Q: A tryptophan sits in a loop at this binding site, a few residues from an arginine. The target is the 5-formyltetrahydrofolate cyclo-ligase of Cyanophyceae, and its partner is a 64-residue minibinder.

Target sequence: MRRQLKAARREALETEPGAILASAIRHLPPLLARLGRSGALGLYWPLRGEPDLLALPEQLTERCGLSGVALPAVTASGELGYRAWRAGGPLVPDACGIPAPPGTEPALAPDALALLLVPGLAVDEGGYRLGYGGGYYDRLRARAAWRGVPALVVLPSCCRRRRLPRESWDVPFHGWLSEDGLEWLQAVELDC

Starting binder: HMKLADEVRLEFPKMTPKEAAAYLNAIDGATKTGKVERKEGEEAYAVLASKMDENDIDPYAFVG

The predicted pose of the binder on its target:
């Protein structure tokens, strides 16, 4: 399943390389206004075959009243946290080798995040994400304080599924973002 | 000094699967941020990715 989904995602991104970014620019501002949360946009550093949203902060931060951007960083202990990052600011490889803000940047509390954008291989109609198997986002979002932070899976529409395997402890995402637009699954009590 | 791709060839047999995946991500990040020249970084990435594939190491298995 994962191998086929990686190939489908790569092909979709190669066919329409800017489409998800354009959709994000169009659809995130109304969502952010509706959510009413202050704080940073939780972005991600794009690996190959992931949607590249690094141009998004420049387009949205001032317009949407965001305090800035945050990137995830995995520590040597295997925990994932978010750290503030200014576009063009310093980056060092984290424990997974992925560019992240240096450890001198303090980890942000969940109430400092307005919205998380998280890459995935698939998402189903219930908001359950198929990731790569490392479990970093799943472990973060299993923590009660993080569960309430709005979070969207970012992927091409061809990677949507009706139903994915899940366990009772899996935490669904609030929706997804694709080139087709944004889906918000919860009539949500968003207690910031 | 030694080209990055040649360093990859020398070091890969000493790496665990997790170390190889982290190194692949670091090569890509260094190339994208300009810390490594684009051609050199792309060649090193291709070599490491090929060796990982030959050994059934999923480059994404250790990422969330």
């Amino acid at each position: 399943m994962r191998r086929q989904l990686k190939a489908a995602r790569r092909e979709a991104l190669e066919t329409e390389p800017g489409a998800i970014l354009a959709s994000a620019i169009r659809h995130l501002p109304p969502l952010l206004a509706r959510l009413g949360r202050s704080g940073a946009l939780g972005l991600y550093w794009p690996l190959r075959g992931e949607p590249d949203l690094l141009a998004l902060p420049e387009q949205l931060t001032e317009r949407c009243g965001l305090s800035g951007v945050a990137l995830p960083a995995v520590t040597a202990s295997g925990e994932l946290g978010y750290r503030a990052w200014r576009a063009g600011g310093p980056l060092v490889p984290d424990a997974c080798g992925i560019p992240a803000p240096p450890g001198t940047e303090p980890a942000l509390a969940p109430d400092a995040l307005a919205l998380l954008l998280v890459p995935g291989l698939a998402v189903d109609e219930g908001g359950y994400r198929l990731g790569y198997g490392g479990g970093y986002y799943d472990r973060l979002r299993a923590r009660a304080a993080w569960r309430g932070v709005p979070a969207l899976v970012v992927l091409p529409s061809c990677c949507r599924r009706r139903r994915l395997p899940r366990e009772s402890w899996d935490v669904p995402f609030h929706g997804w973002l694709s080139e087709d637009g944004l889906e918000w699954l919860q009539a949500v009590e968003l207690d910031c | 000094h030694m080209k990055l791709a040649d360093e990859v060839r020398l070091e890969f047999p000493k790496m665990t699967p997790k170390e190889a995946a982290a190194y692949l991500n670091a090569i890509d990040g260094a190339t994208k941020t300009g810390k490594v020249e684009r051609k050199e970084g792309e060649e090193a990435y291709a070599v490491l990715a090929s060796k990982m594939d030959e050994n059934d190491i999923d480059p994404y298995a250790f990422v969330g």

How do the two meet?

A: All structures and binding effects here are computed predictions, with no experimental measurements behind them. The tryptophan, target W45, lies against K32 and T33 of the binder's second helix. The arginine, target R48, forms salt bridges with binder D28 and E42. Binder A22, N25 and A26 meet the target's C96 to I98 stretch, while the binder's C-terminal loop reaches target K6, L47 and Y132. Each trial edits the current lead, initially this starting design.

Q: What does A26->S/D28->S do to binding?

A: It is predicted to impair binding severely. Originally, binder A26 makes a backbone hydrogen bond with target G97, and D28 pairs with target R48. The variant cannot be placed reliably. Serine cannot supply the salt bridge, a plausible cause, but the two edits are not separated.

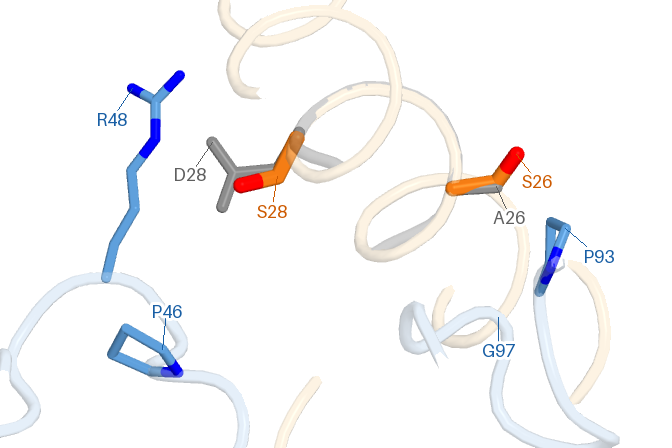
A26->S/D28->S laid onto the earlier pose near target P46, R48, P93 and G97, with old side chains gray, new ones orange and target residues blue. Here and below, any dashes link polar atoms that lie close in one sampled model; the text counts only contacts that most of the models share.

Q: True or false: N25->T/D28->Q would cost the binder some of its binding.

A: True, the predicted loss is large. In the current lead, N25 hydrogen-bonds to the backbone of target C96 and rests against G97 and I98. Again no dependable pose emerges. Both trials remove the charge of binder D28, suggesting that it matters, though each includes another edit.

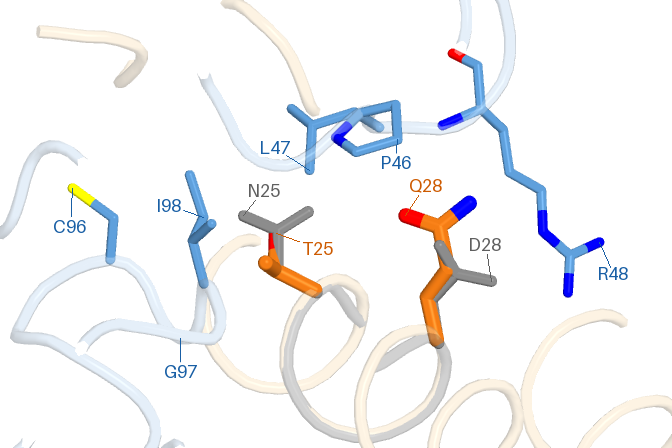
N25->T/D28->Q laid onto the earlier pose near target R48, C96, G97 and I98.

Q: Is A26->V predicted to strengthen or weaken binding?

A: To strengthen it, and the variant becomes the current lead. Valine keeps the backbone hydrogen bond with target G97 and adds packing against P93 and G97. Its extra carbons probably cover a nonpolar surface beyond alanine's reach.

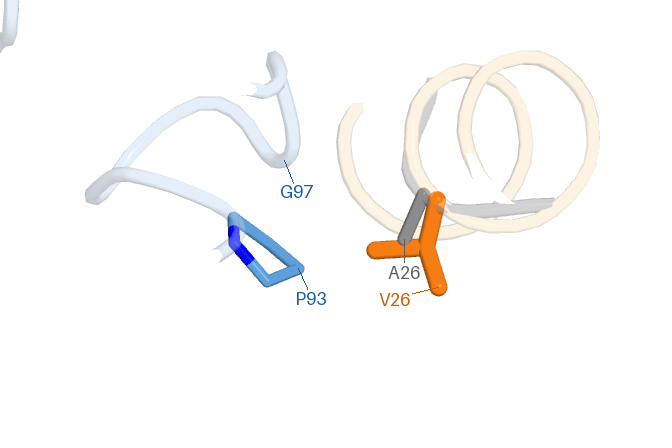
A26->V beside target P93 and G97.

Q: Is D53->S worse at binding than the current lead?

A: Yes, far worse in the prediction. Binder D53, in the third helix, has no lasting contact with the target, yet the serine variant finds no reliable placement. The contacts do not explain this.

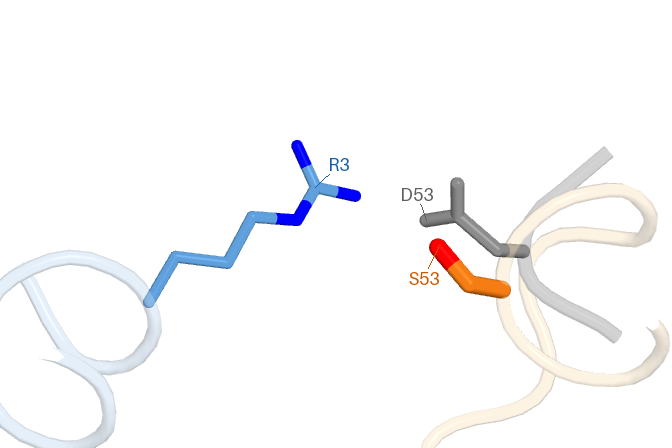
D53->S with target R3.

Q: Would you expect K32->Y/G64->W to help the binder engage the target?

A: No, it is expected to hinder engagement greatly. Binder K32 lies against target W45 and pairs with D52; tyrosine keeps W45 and touches L54, but gives up the salt bridge. At the binder's C-terminus, tryptophan trades glycine's backbone hydrogen bond to target R129 for packing against P72, L80, I98 and Y137. The pose shifts, and binder A22 leaves target C96. The added aromatic surface seems not to compensate, though neither edit can be blamed alone.

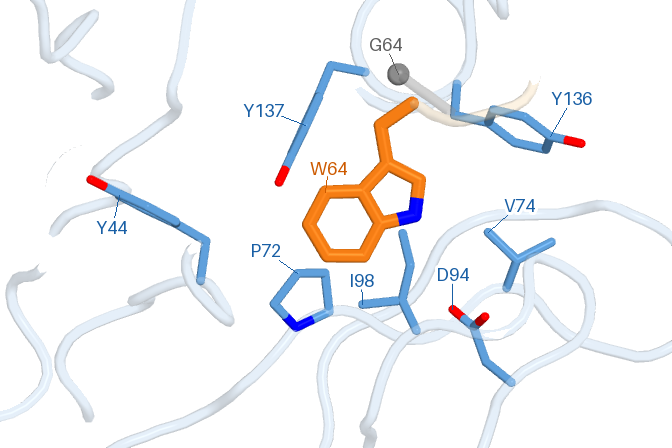
G64->W among target P72, I98, Y136 and Y137.

Q: Explain what K32->S/V63->I does to binding.

A: It sharply impairs predicted binding. Serine only grazes target W45 and cannot pair with D52. In the binder's terminal loop, isoleucine keeps valine's contacts with target C96 and Y132 and the backbone bond to G134, but loses L47 and I98. Binder A22 also leaves target C96. Both edited positions lose contacts, so either may be responsible.

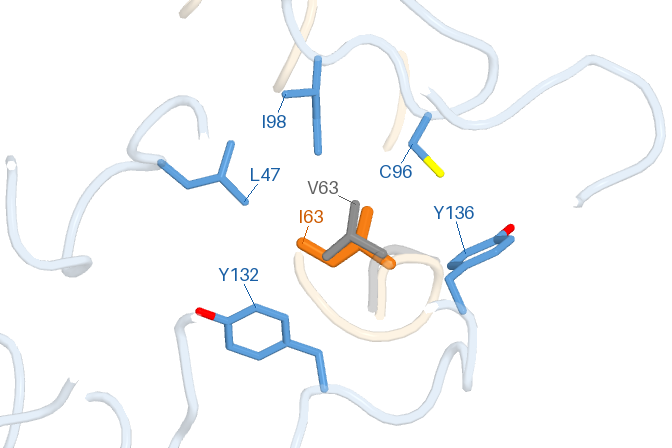
V63->I near target L47, C96, I98 and Y132.

Q: True or false: D58->N would cost the binder some binding.

A: True, much of the predicted binding is lost. D58, in the binder's terminal loop, forms a salt bridge with target K6, and the variant has no trustworthy pose. Asparagine is nearly the same size but neutral, which points to the charge as the important feature.

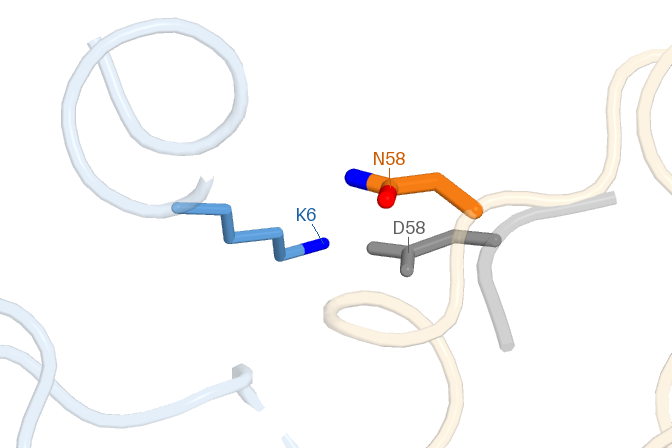
D58->N laid onto the earlier pose beside target K6.

Q: Is N25->F/G64->R predicted to strengthen or weaken binding?

A: It is predicted to strengthen it, and both edits enter the current lead. Phenylalanine gives up the hydrogen bond to target C96, keeps G97 and I98, and adds nonpolar L47. Arginine replaces the backbone bond to target R129 with a salt bridge to D94, a hydrogen bond to the P72 backbone, and packing against P72, V74, L80, I98, Y136 and Y137. Its long stem and charged tip seem suited to such mixed surroundings.

Elsewhere, binder A22 loses target C96, K32 loses D52, and V63 loses its bond to G134, so these contacts appear dispensable here. The gain belongs to the two edits jointly.

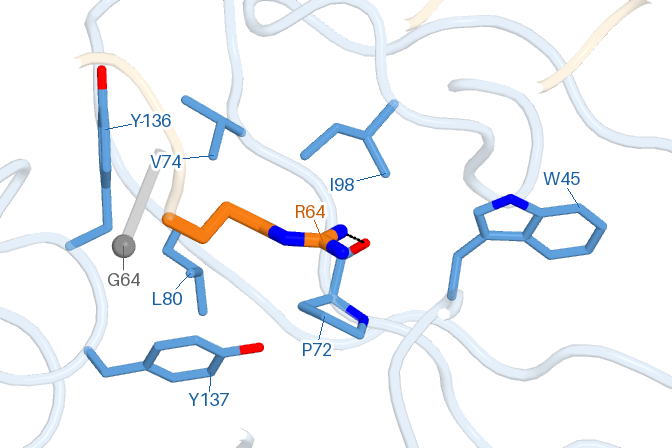
G64->R among target P72, V74, L80, I98, Y136 and Y137.

Q: Is K39->E worse at binding than the current lead?

A: No, their predicted binding is comparable, and the edit is not kept. This position in the binder's third helix makes no steady target contact with either charge. Binder K32 regains its salt bridge to target D52, without evident benefit.

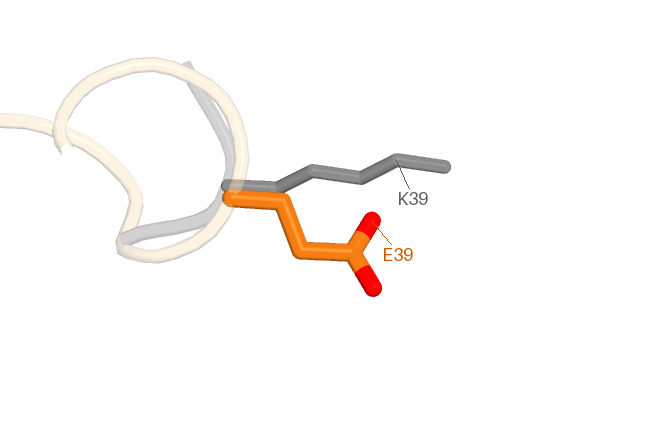
K39->E, with no target residue close enough to be drawn.

Q: Would you expect D58->S to help engagement?

A: No, it should hinder it badly, according to the prediction. The short, neutral serine merely brushes target K6 where aspartate makes a salt bridge. Binder K32 again pairs with target D52, but that apparently cannot make up for it.

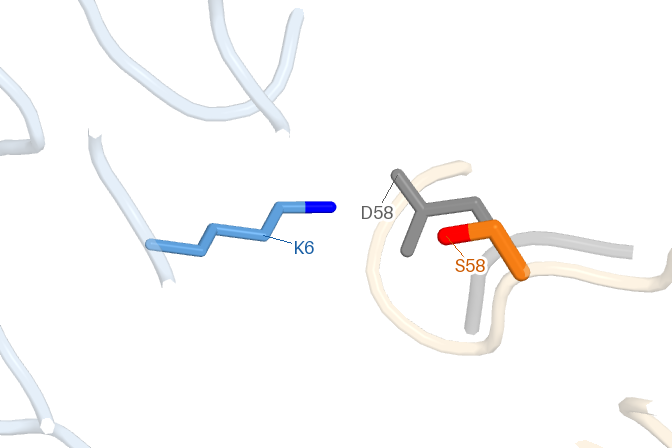
D58->S beside target K6.

Q: What does V26->R do to binding?

A: It enhances predicted binding, giving a new current lead. Arginine keeps the packing against target P93 and the backbone bond to G97, though it no longer packs against that glycine. The gains lie elsewhere: binder A22 returns to target C96, and binder R64 adds backbone hydrogen bonds with target Y136 and Y137. R26 forms no salt bridge, so the benefit may come from a better seating of the whole binder.

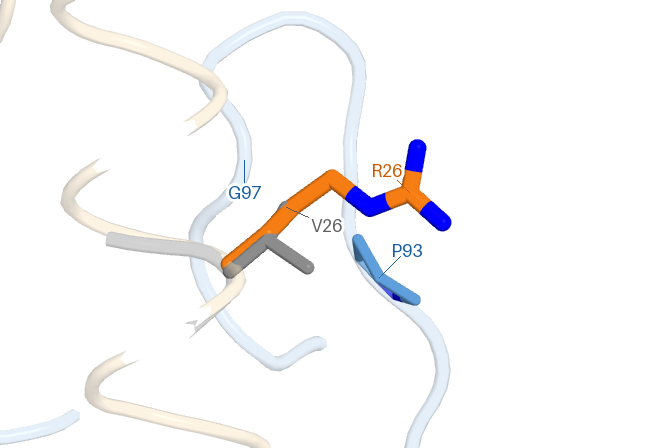
V26->R beside target P93 and G97.

Q: True or false: F25->K would cost the binder some binding.

A: True, and the computed loss is heavy. Lysine touches the same target residues, L47, G97 and I98, but a flexible, charged chain probably suits this nonpolar patch less than a ring does. Other contacts rearrange: binder A22 and V63 leave target C96, V63 gains Y132, and binder R64 exchanges target Y44 for P72 and D94.

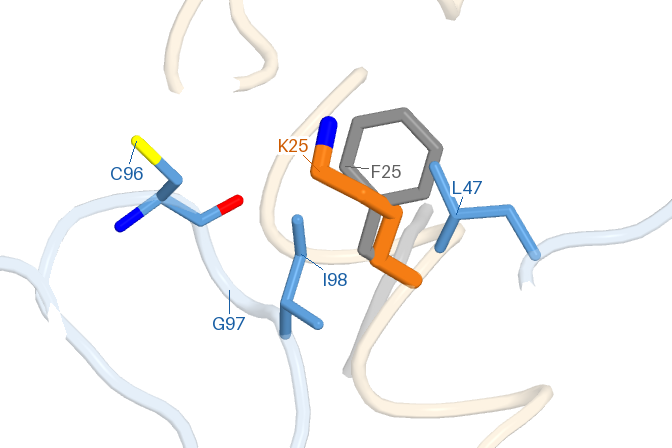
F25->K near target L47, C96, G97 and I98.

Q: Is D58->Q predicted to strengthen or weaken binding?

A: To weaken it greatly. Glutamine makes only glancing contact with target K6. Binder A22 also loses target C96, K35 its hydrogen bond to the L91 backbone, and R64 its contact with Y44. Neutral replacements shorter than, similar to and longer than aspartate all fare badly, supporting a need for negative charge.

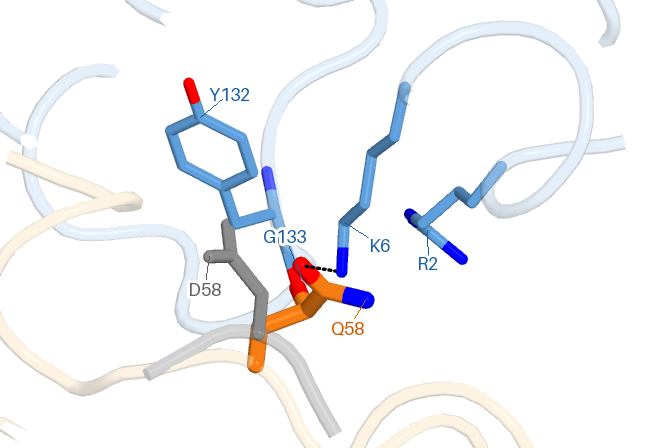
D58->Q near target R2, K6, Y132 and G133, with the old binder laid onto the new pose.

Q: Is R64->I worse at binding than the current lead?

A: Yes, it is predicted to be much worse. In this lead, binder R64 lies against target Y44, L47, P119, Y132 and Y137, pairs with E50, and hydrogen-bonds to the backbones of W45, Y136 and Y137. Isoleucine settles against P72, V74, L80, Y136 and Y137 with none of those polar bonds. Binder V63 trades target C96 for L47 and Y132, A22 loses C96, and K32 loses its bond to the P46 backbone. Nonpolar packing alone seems insufficient at the terminus.

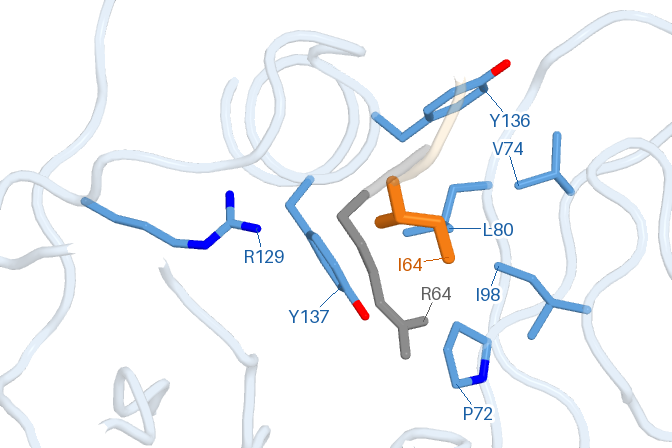
R64->I among target P72, V74, L80, Y136 and Y137.

Q: Would you expect E42->G/F62->E to help engagement?

A: No, a large setback is predicted. Glycine removes binder E42's salt bridge with target R48 and may loosen the third helix. Binder F62 only skims target C96, G134 and Y136, and glutamate still skims C96 and Y136. Binder R64 loses target Y44 and its backbone bonds with Y136 and Y137. The missing salt bridge is a likely contributor, but neither edit is isolated.

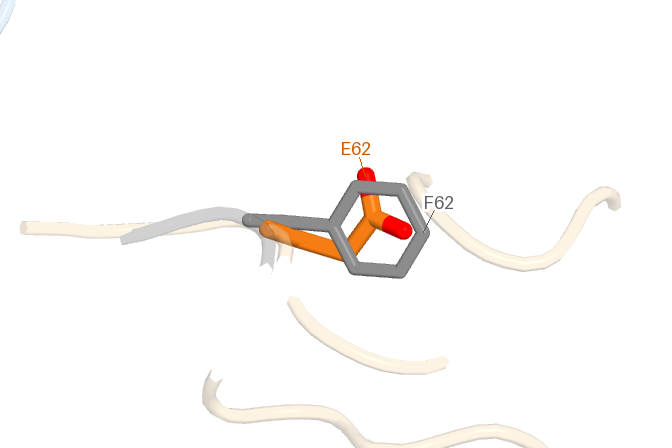
F62->E, with no target residue close enough to be drawn.

Q: Which design comes out best overall?

A: The one carrying N25->F/A26->R/G64->R. It is predicted to bind far better than the start, and its interface is modelled with confidence.

Final binder: HMKLADEVRLEFPKMTPKEAAAYLFRIDGATKTGKVERKEGEEAYAVLASKMDENDIDPYAFVR

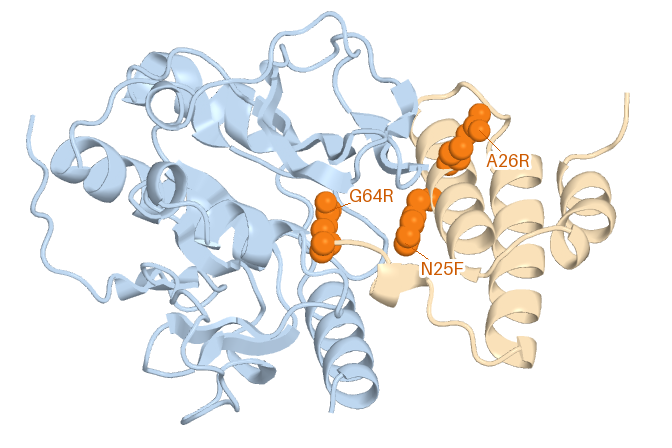
The final complex, with the target pale blue, the binder pale orange and side chains that differ from the start as orange spheres.

Q: What does this target want from a binder?

A: The predictions favor an acidic residue at binder position 58 facing target K6, an aromatic ring at 25 over target L47, G97 and I98, and arginine at 64, whose acidic partner varies between models. Position 26 does best reaching target P93 while keeping its backbone bond to G97, with arginine ahead of valine and valine ahead of alanine.

They also favor keeping binder D28 and E42 around target R48, K32 against target W45, and V63 against target C96 and I98, although these are changed only in paired edits. Binder T33, K35, Y45 and Y60 contribute contacts but remain untested.

The predictions argue against a neutral residue at binder position 58, lysine at 25 and isoleucine at 64. They also caution against assuming that a residue without target contacts is free to change: binder K39 tolerates glutamate, but D53 does not tolerate serine.